The starting design is a 90-residue minibinder against the copper chaperone PCu(A)C from Henriciella, whose sequence here may cover only one domain.

Target: MRLAALFLAPALLAACQPASTASDGEPVLSYTDAFIMAPIAGRDITMGGIEITVEGGDVRLTGVSSDVATTVETHSMAMVDDRMQMRPVDGWDLKAGDTLKLDRGGDHLMFFGVDEALAAGDTANITFYFDVAGREEPLTLEAEAEVRAQGE

Starting design: QLIKLIITQNADGKQSLEGEFESMEDMEKLMDLIQTFLEQAKAAEEAKKKPDYSSTLYLDDNGKLTVVYDDGTVKYYRKNEDGKYEEIKQ

Computed backbone of the complex, before any changes:
């Protein structure tokens, strides 16, 4: 007896299409660890920091303001000839996926004209301004900062 | 320990600070210098005739402060018993 077995090939569904695209859309900003150091009695200047992450597009930080200070400066810290050098900078470029870390021991924020009554446990707003290619108006990030005691 | 501080204010009142120091342990001294000389700058602006200025400050390891003003004046200071900088005669 002769047989012919036709095996129908099952339809292969290689269904796992990775949806992989590098996004070049609108930047998305997030933050953690926003803080301002409580000013020492008799001072109206202090330092602060934040960690900012950008996704989805490139940005340039160009300005910072706060509801508790007259002026906020962005400072870099560098080692030059075995000495620490702190100086103002105009800001930083951030590529999609980058994290900017501002903190007391490195690049940081310097706050001027701070209310001396600002105390540990208070909160304050810090506003960050970013240039984005193709936008005329800056993109903003509003951060709620913890006011920390000196030495923390 | 030696601290160098440059304080600049332009005619529209915008300020700039540059600091140079040995370690993070000197940060509190730097902050005290910044505070002291910003207060002096505000007082001088109110007395007015000086729309801008730049000063360079040097603190040495012995606590002597040298200030070089933008008109070429040089003055020397030490902390007094109350912790305030007083001009010393040199």
């Amino acid at each position: 007896m002769r047989l012919a077995a036709l095996f129908l090939a099952p339809a292969l569904l290689a269904a796992c299409q990775p949806a992989s695209t590098a996004s070049d859309g609108e930047p998305v900003l997030s933050y953690t660890d926003a803080f301002i150091m409580a000013p020492i009695a008799g001072r109206d200047i202090t330092m602060g920091g934040i960690e900012i992450t950008v996704e989805g597009g490139d940005v340039r930080l160009t300005g910072v303001s706060s509801d508790v200070a007259t002026t906020v400066e962005t400072h870099s810290m560098a080692m030059v000839d075995d000495r620490m050098q702190m100086r103002p900078v105009d800001g930083w470029d951030l590529k999609a996926g980058d994290t900017l870390k501002l903190d007391r021991g490195g690049d940081h924020l310097m706050f001027f004209g701070v209310d001396e009554a600002l105390a540990a446990g208070d909160t304050a707003n810090i506003t960050f301004y970013f240039d984005v290619a193709g936008r005329e108006e800056p993109l903003t990030l509003e951060a709620e900062a913890e006011v920390r005691a000196q030495g923390e | 320990q030696l601290i160098k501080l440059i304080i600049t204010q332009n005619a529209d009142g915008k300020q700039s600070l540059e600091g140079e120091f040995e370690s993070m342990e000197d940060m509190e001294k730097l902050m005290d210098l910044i505070q002291t000389f910003l207060e002096q700058a505000k007082a001088a602006e109110e007395a007015k005739k000086k729309p801008d200025y730049s000063s360079t400050l040097y603190l040495d390891d012995n606590g002597k402060l040298t200030v070089v003003y933008d008109d070429g004046t040089v003055k020397y200071y030490r902390k007094n018993e109350d912790g305030k900088y007083e001009e010393i005669k040199q």

Every structure and outcome here reflects a model's prediction, not a laboratory measurement. Residues belong to the binder unless marked as the target's.

The binder's second strand pairs with a target strand, Gly19 and Phe21 making backbone hydrogen bonds to target Met86 and Met84. Its first helix lays nonpolar side chains against a methionine-rich surface, while Glu28, Asp32 and Gln35 meet the loop carrying target Arg43 and Asp44. Each candidate modifies the incumbent, the best design so far.

## Candidate 1

Problem: Phe21 rests on target Met77 and Met84, and Met31 on target Arg43, Ile45, Thr46, Met47 and Met110. What does Phe21→Leu/Met31→Gln do?

Solution: It scores below the incumbent. Leu21 keeps the backbone bond but loses the packing, and Gln31 only grazes the target. A smaller side chain and a polar one probably cover this greasy surface poorly, though their effects cannot be separated.

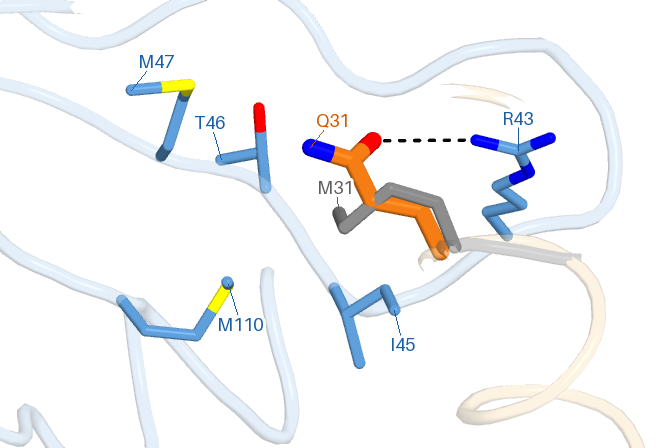
Met31→Gln beside target Ile45, Met47 and Met110, with the old side chain gray, the new orange and target residues blue. These views use one predicted model apiece and draw its polar contacts as dashes; the discussion ignores those that don't recur across predictions.

## Candidate 2

Problem: Gly19 pairs with target Met86, and Glu28 forms a salt bridge with target Arg43. How does Gly19→Asp/Glu28→Tyr fare?

Solution: It is a large predicted loss, with no reliable placement of the binder. Crowding at the paired strands, removal of the salt bridge, or both may be responsible.

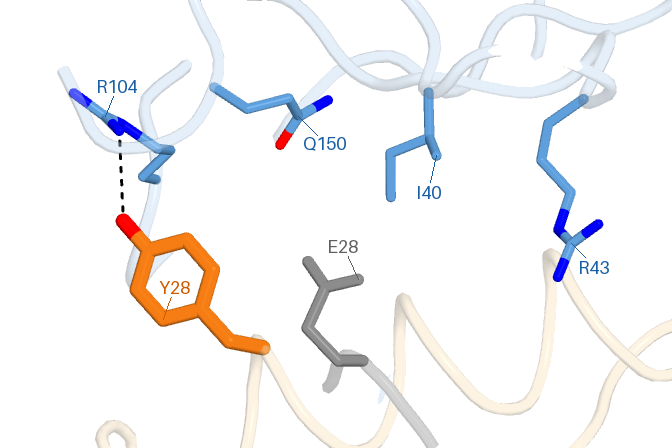
Glu28→Tyr with target Ile40, Arg43, Arg104 and Gln150.

## Candidate 3

Problem: Gln35 leans on target Arg43 and hydrogen-bonds to the backbone and side chain of target Asp44. What follows from Gln35→Lys?

Solution: The substitution is predicted to be deleterious. Lys35 gains a salt bridge to target Asp44 but gives up the hydrogen bonds. An amide, which both donates and accepts, seems to suit this loop better than a positive charge.

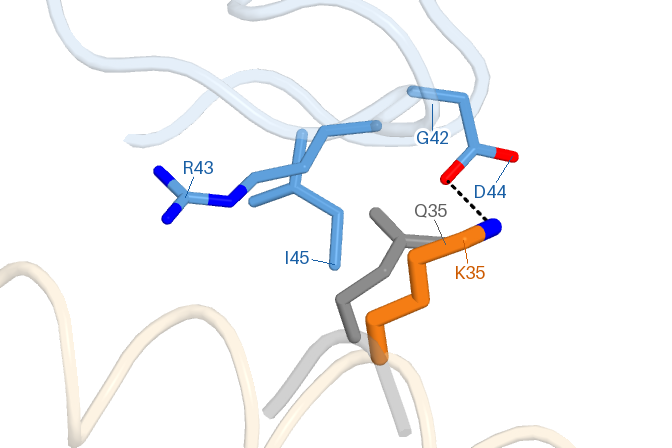
Gln35→Lys beside target Gly42, Arg43 and Asp44.

## Candidate 4

Problem: Glu28 holds target Arg43 through a salt bridge and a backbone hydrogen bond. Where does Glu28→Arg land?

Solution: Below the incumbent. Arg28 finds no lasting partner, and Met31 loses its contact with target Arg43. The acid probably helps position that arginine, which another positive charge would not do.

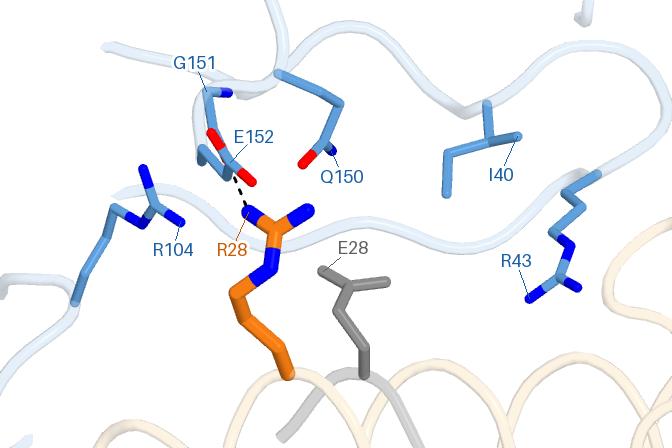
Glu28→Arg with target Arg43, Arg104 and Gln150.

## Candidate 5

Problem: Ile3, on the first strand, brushes target Arg83, while Gln35 bonds to target Asp44. What about Ile3→Tyr/Gln35→Trp?

Solution: This is expected to be a much weaker binder, and its position on the target is uncertain. Tryptophan cannot reproduce the amide's bonding, a plausible cause, but Tyr3 may also contribute.

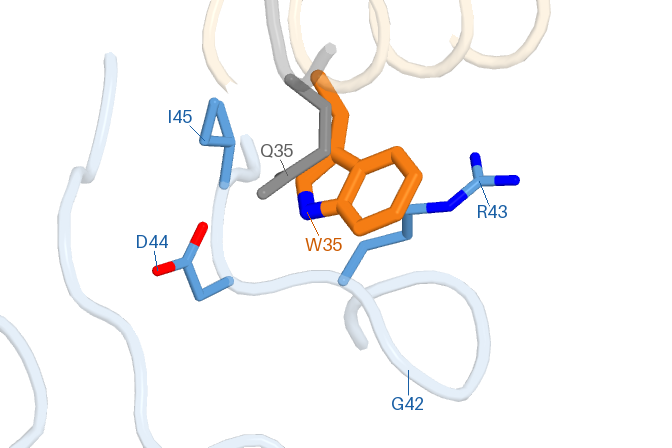
Gln35→Trp beside target Arg43, Asp44 and Ile45.

## Candidate 6

Problem: Glu28→Trp puts an aromatic ring in place of an acid paired with target Arg43. What happens?

Solution: The candidate scores far below the incumbent, with no dependable pose. Like arginine, tryptophan removes the negative charge, and its rigid bulk may explain the greater cost.

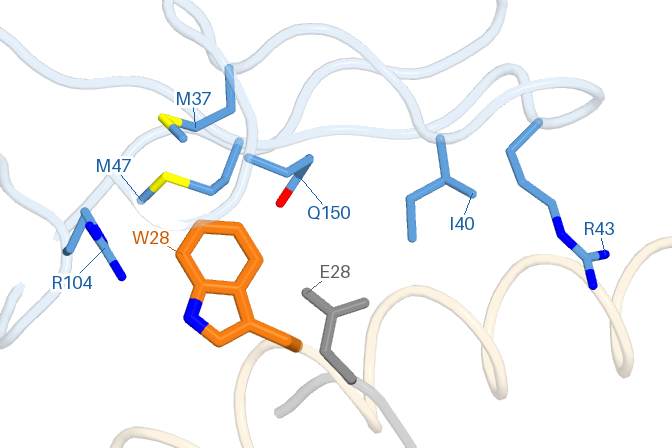
Glu28→Trp with target Ile40, Arg43, Met47 and Arg104.

## Candidate 7

Problem: Leu17, on the second strand, lies against target Phe112. How does Leu17→Pro compare?

Solution: It is a predicted gain and becomes the incumbent. Pro17 still meets target Phe112, while Met31 loses touch with target Arg43, so the contacts do not explain the result. Proline may restrict the backbone to a useful shape.

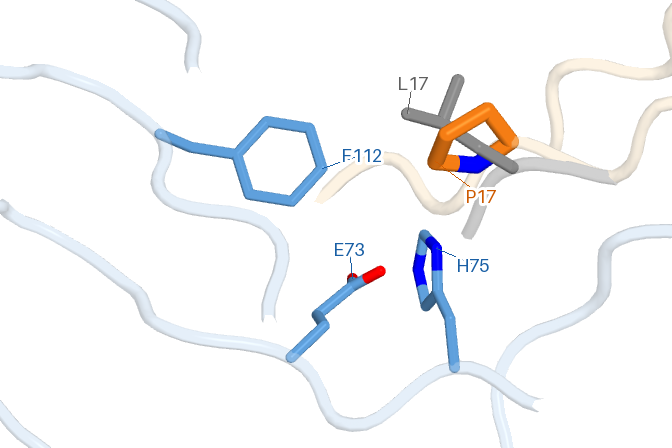
Leu17→Pro beside target Glu73, His75 and Phe112.

## Candidate 8

Problem: Lys4, on the first strand, skims target Arg83, and Ser23, in a loop, skims target Met84. What does Lys4→Glu/Ser23→Tyr bring?

Solution: A large predicted loss, and no trustworthy arrangement of the complex. Such light original contacts offer no explanation, and neither substitution is tested alone.

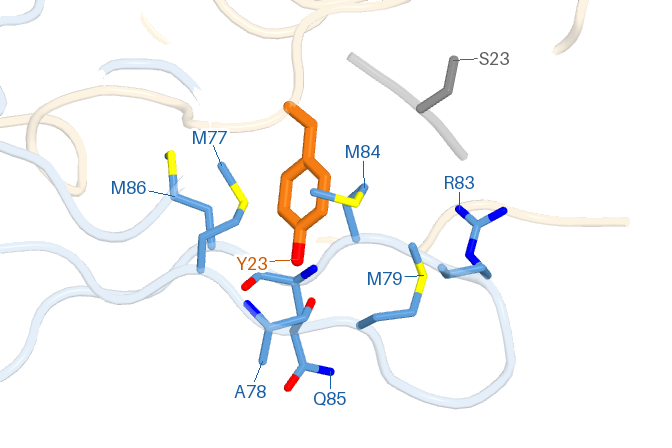
Ser23→Tyr laid onto the earlier design's pose, near target Met77, Arg83 and Met84.

## Candidate 9

Problem: Glu20, on the second strand, meets target Arg83 through packing, a backbone bond and a salt bridge. Gln35 now bonds to target Asp44 and Ile45. How does Glu20→Val/Gln35→Thr score?

Solution: It scores below the incumbent. Val20 touches target Arg83 and Gln85, and Thr35 touches target Arg43, but the polar bonds at both positions disappear. Packing alone apparently does not replace them.

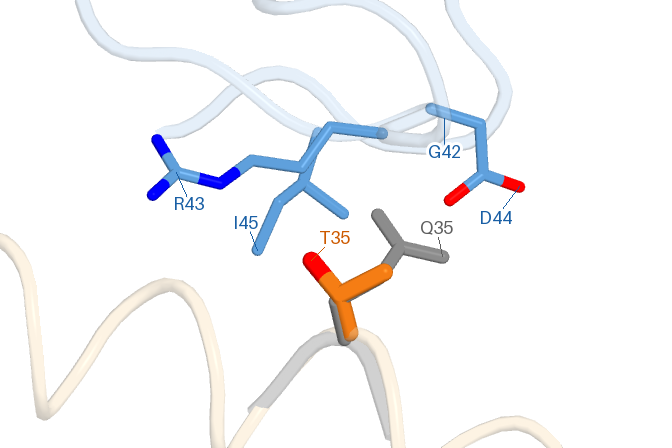
Gln35→Thr beside target Arg43, Asp44 and Ile45.

## Candidate 10

Problem: Leu38, on the first helix, sits against target Phe112. What comes of Leu38→Met?

Solution: It is predicted to be neutral, and the incumbent keeps leucine. Met38 makes the same contact, suggesting that either nonpolar side chain can cover the ring.

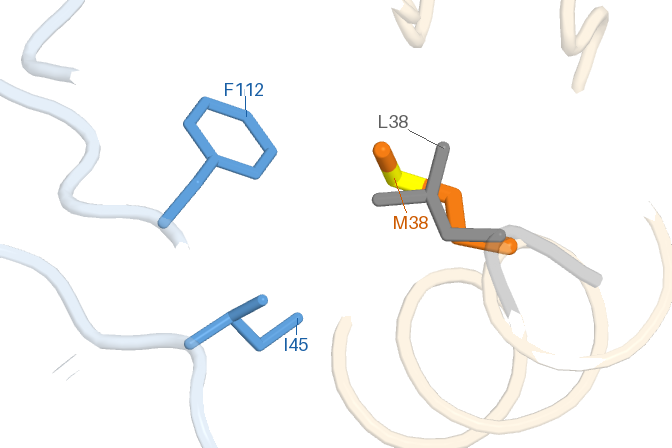
Leu38→Met with target Ile45 and Phe112.

## Candidate 11

Problem: Glu18 lies along target Arg87, and Gly19 pairs with target Met86. What is the effect of Glu18→Trp/Gly19→Ser?

Solution: The pair is predicted to be strongly deleterious, and the binder cannot be placed with confidence. Both candidates replacing Gly19 so far behave this way, hinting that a side chain has no room there, although each carries another substitution.

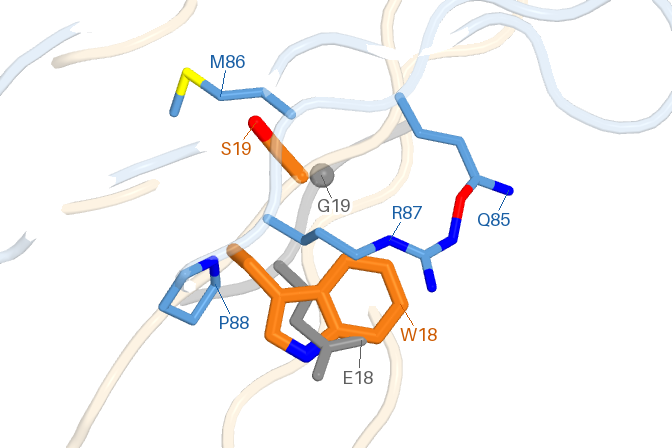
Glu18→Trp/Gly19→Ser beside target Gln85, Met86 and Arg87.

## Candidate 12

Problem: On the second strand, Gln15 hardly reaches target Glu73, and Glu18 contacts target Arg87. What is the effect of Gln15→Pro/Glu18→Tyr?

Solution: The candidate scores above the incumbent and replaces it, retaining Pro17. Pro15 takes over target Phe112, and Pro17 shifts to target Met86 and Pro88. Tyr18 hydrogen-bonds to target Gln85 and packs against target Gln85 and Arg87. Broader coverage along the strand probably helps, but neither substitution can be credited alone.

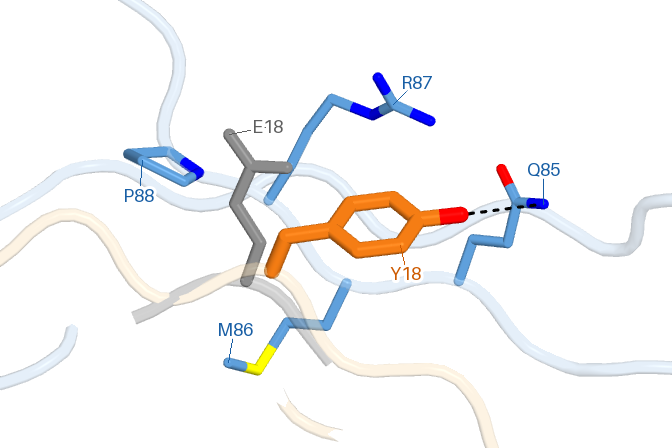
Glu18→Tyr beside target Gln85, Met86 and Arg87.

## Candidate 13

Problem: Pro15 covers target Phe112, while Lys84, on the binder's sixth strand, hydrogen-bonds to the backbone of target Gly42. Where does Pro15→Asn/Lys84→Leu stand?

Solution: Far below the incumbent. Asn15 only brushes target Glu73 and Phe112, and Leu84 has no consistent contact. Losing both a nonpolar contact and a hydrogen bond is the likely reason.

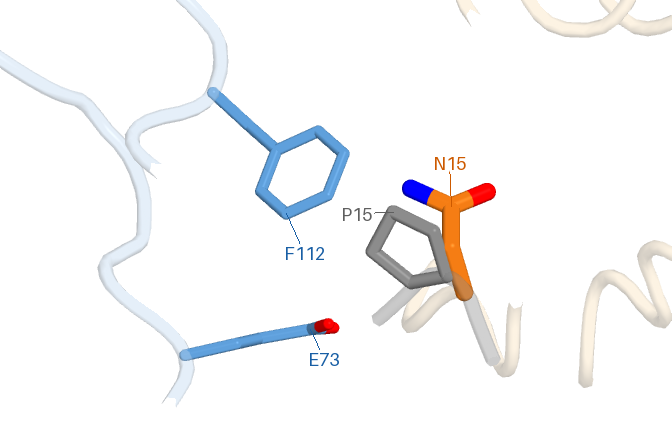
Pro15→Asn with target Glu73 and Phe112.

## Candidate 14

Problem: Gln35 still rests on target Arg43 and bonds to target Asp44. What does Gln35→Lys do in the present incumbent?

Solution: It gives a large predicted loss, this time without a credible pose. The result again points to the amide, and shows that a substitution's cost can depend on the surrounding sequence.

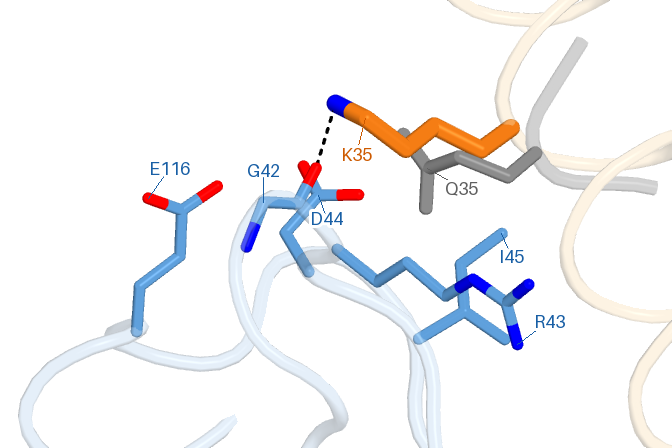
Gln35→Lys with target Arg43, Asp44 and Glu116.

## Candidate 15

Problem: Ser23 lightly touches target Met84, and Lys84 bonds to target Gly42. How does Ser23→Ala/Lys84→Leu fare?

Solution: It is expected to be a much weaker binder. Neither new residue holds a contact, and both Pro15 and Pro17 lose their packing, although Glu20 gains polar bonds. Lys84→Leu, shared with candidate 13, is the natural suspect because leucine's side chain cannot hydrogen-bond, but it is not isolated.

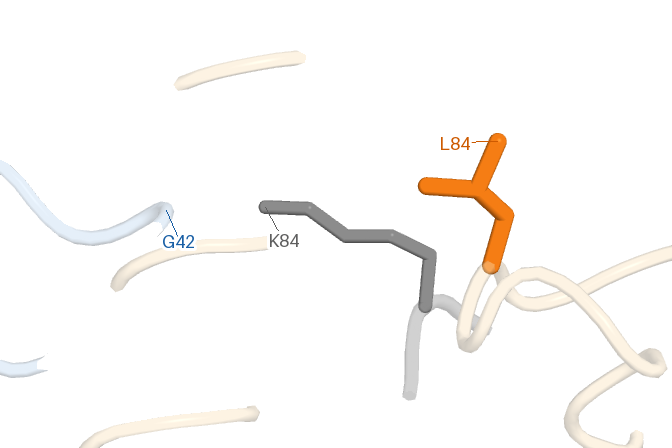
Lys84→Leu beside target Gly42.

## Candidate 16

Problem: Phe21 covers target Met77 and Met84, and Met24, on the first helix, meets target Met84 and Gly105. What follows from Phe21→Leu/Met24→His?

Solution: The candidate scores far below the incumbent, and no convincing complex emerges. As in candidate 1, shrinking Phe21 while making a helix methionine more polar probably erodes the hydrophobic packing.

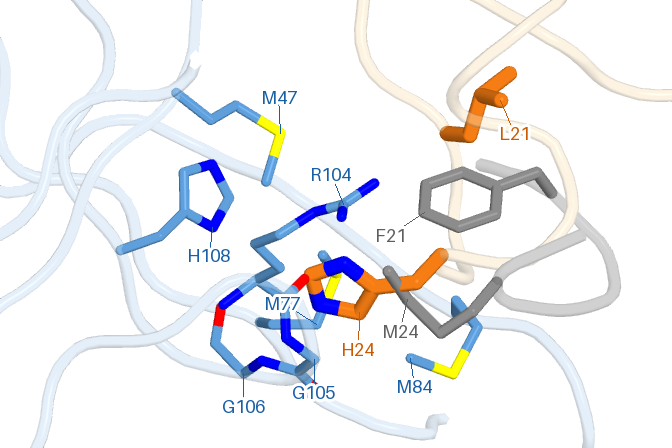
Phe21→Leu/Met24→His laid onto the earlier design's pose, near target Met77, Met84 and Gly105.

## Candidate 17

Problem: Pro17 sits against target Met86 and Pro88. With Pro15 and Tyr18 present, what does Pro17→Leu do?

Solution: The reversal is predicted to be deleterious, so proline stays. Leu17 returns to target Phe112, and Lys84 loses its bond to target Gly42. Proline is favored in both backgrounds despite different partners, consistent with an effect on backbone shape.

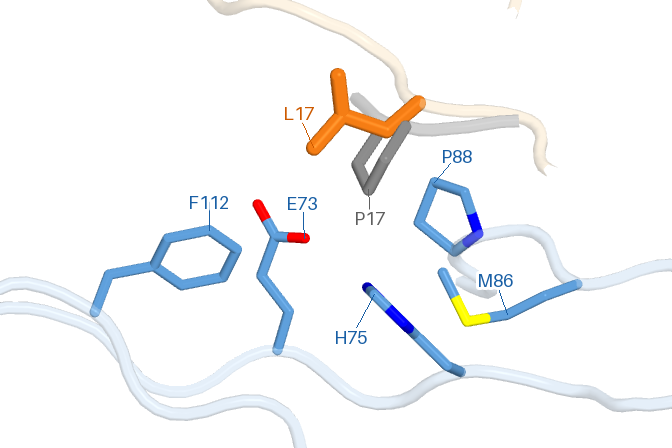
Pro17→Leu with target Met86, Pro88 and Phe112.

## What the predictions favor

The best design is candidate 12, which carries Gln15→Pro/Leu17→Pro/Glu18→Tyr. It scores far above the start and has a confidently predicted interface.

Final design: QLIKLIITQNADGKPSPYGEFESMEDMEKLMDLIQTFLEQAKAAEEAKKKPDYSSTLYLDDNGKLTVVYDDGTVKYYRKNEDGKYEEIKQ

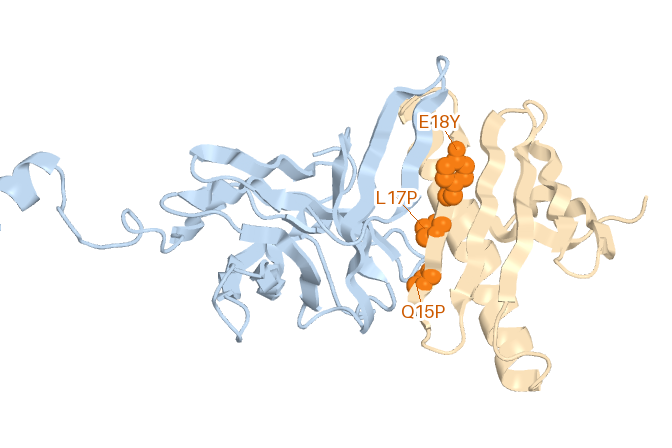
The final complex, with the target pale blue, the binder pale orange and side chains that differ from the start as orange spheres.

The predictions favor a strand paired with target Met84 and Met86, carrying proline at 17 and, as a jointly tested pair, Pro15 against target Phe112 and Tyr18 across target Gln85 and Arg87. On the helix, they favor an acid at 28 for target Arg43 and glutamine at 35 for target Asp44. Position 38 accepts leucine or methionine.

Evidence from paired substitutions is less certain, but supports keeping glycine at 19, phenylalanine at 21 and nonpolar side chains at 24 and 31 against the target's methionines, with Lys84 reaching target Gly42. The changes most clearly disfavored in the predictions are arginine or tryptophan at 28 and lysine at 35, even when that lysine gains a salt bridge.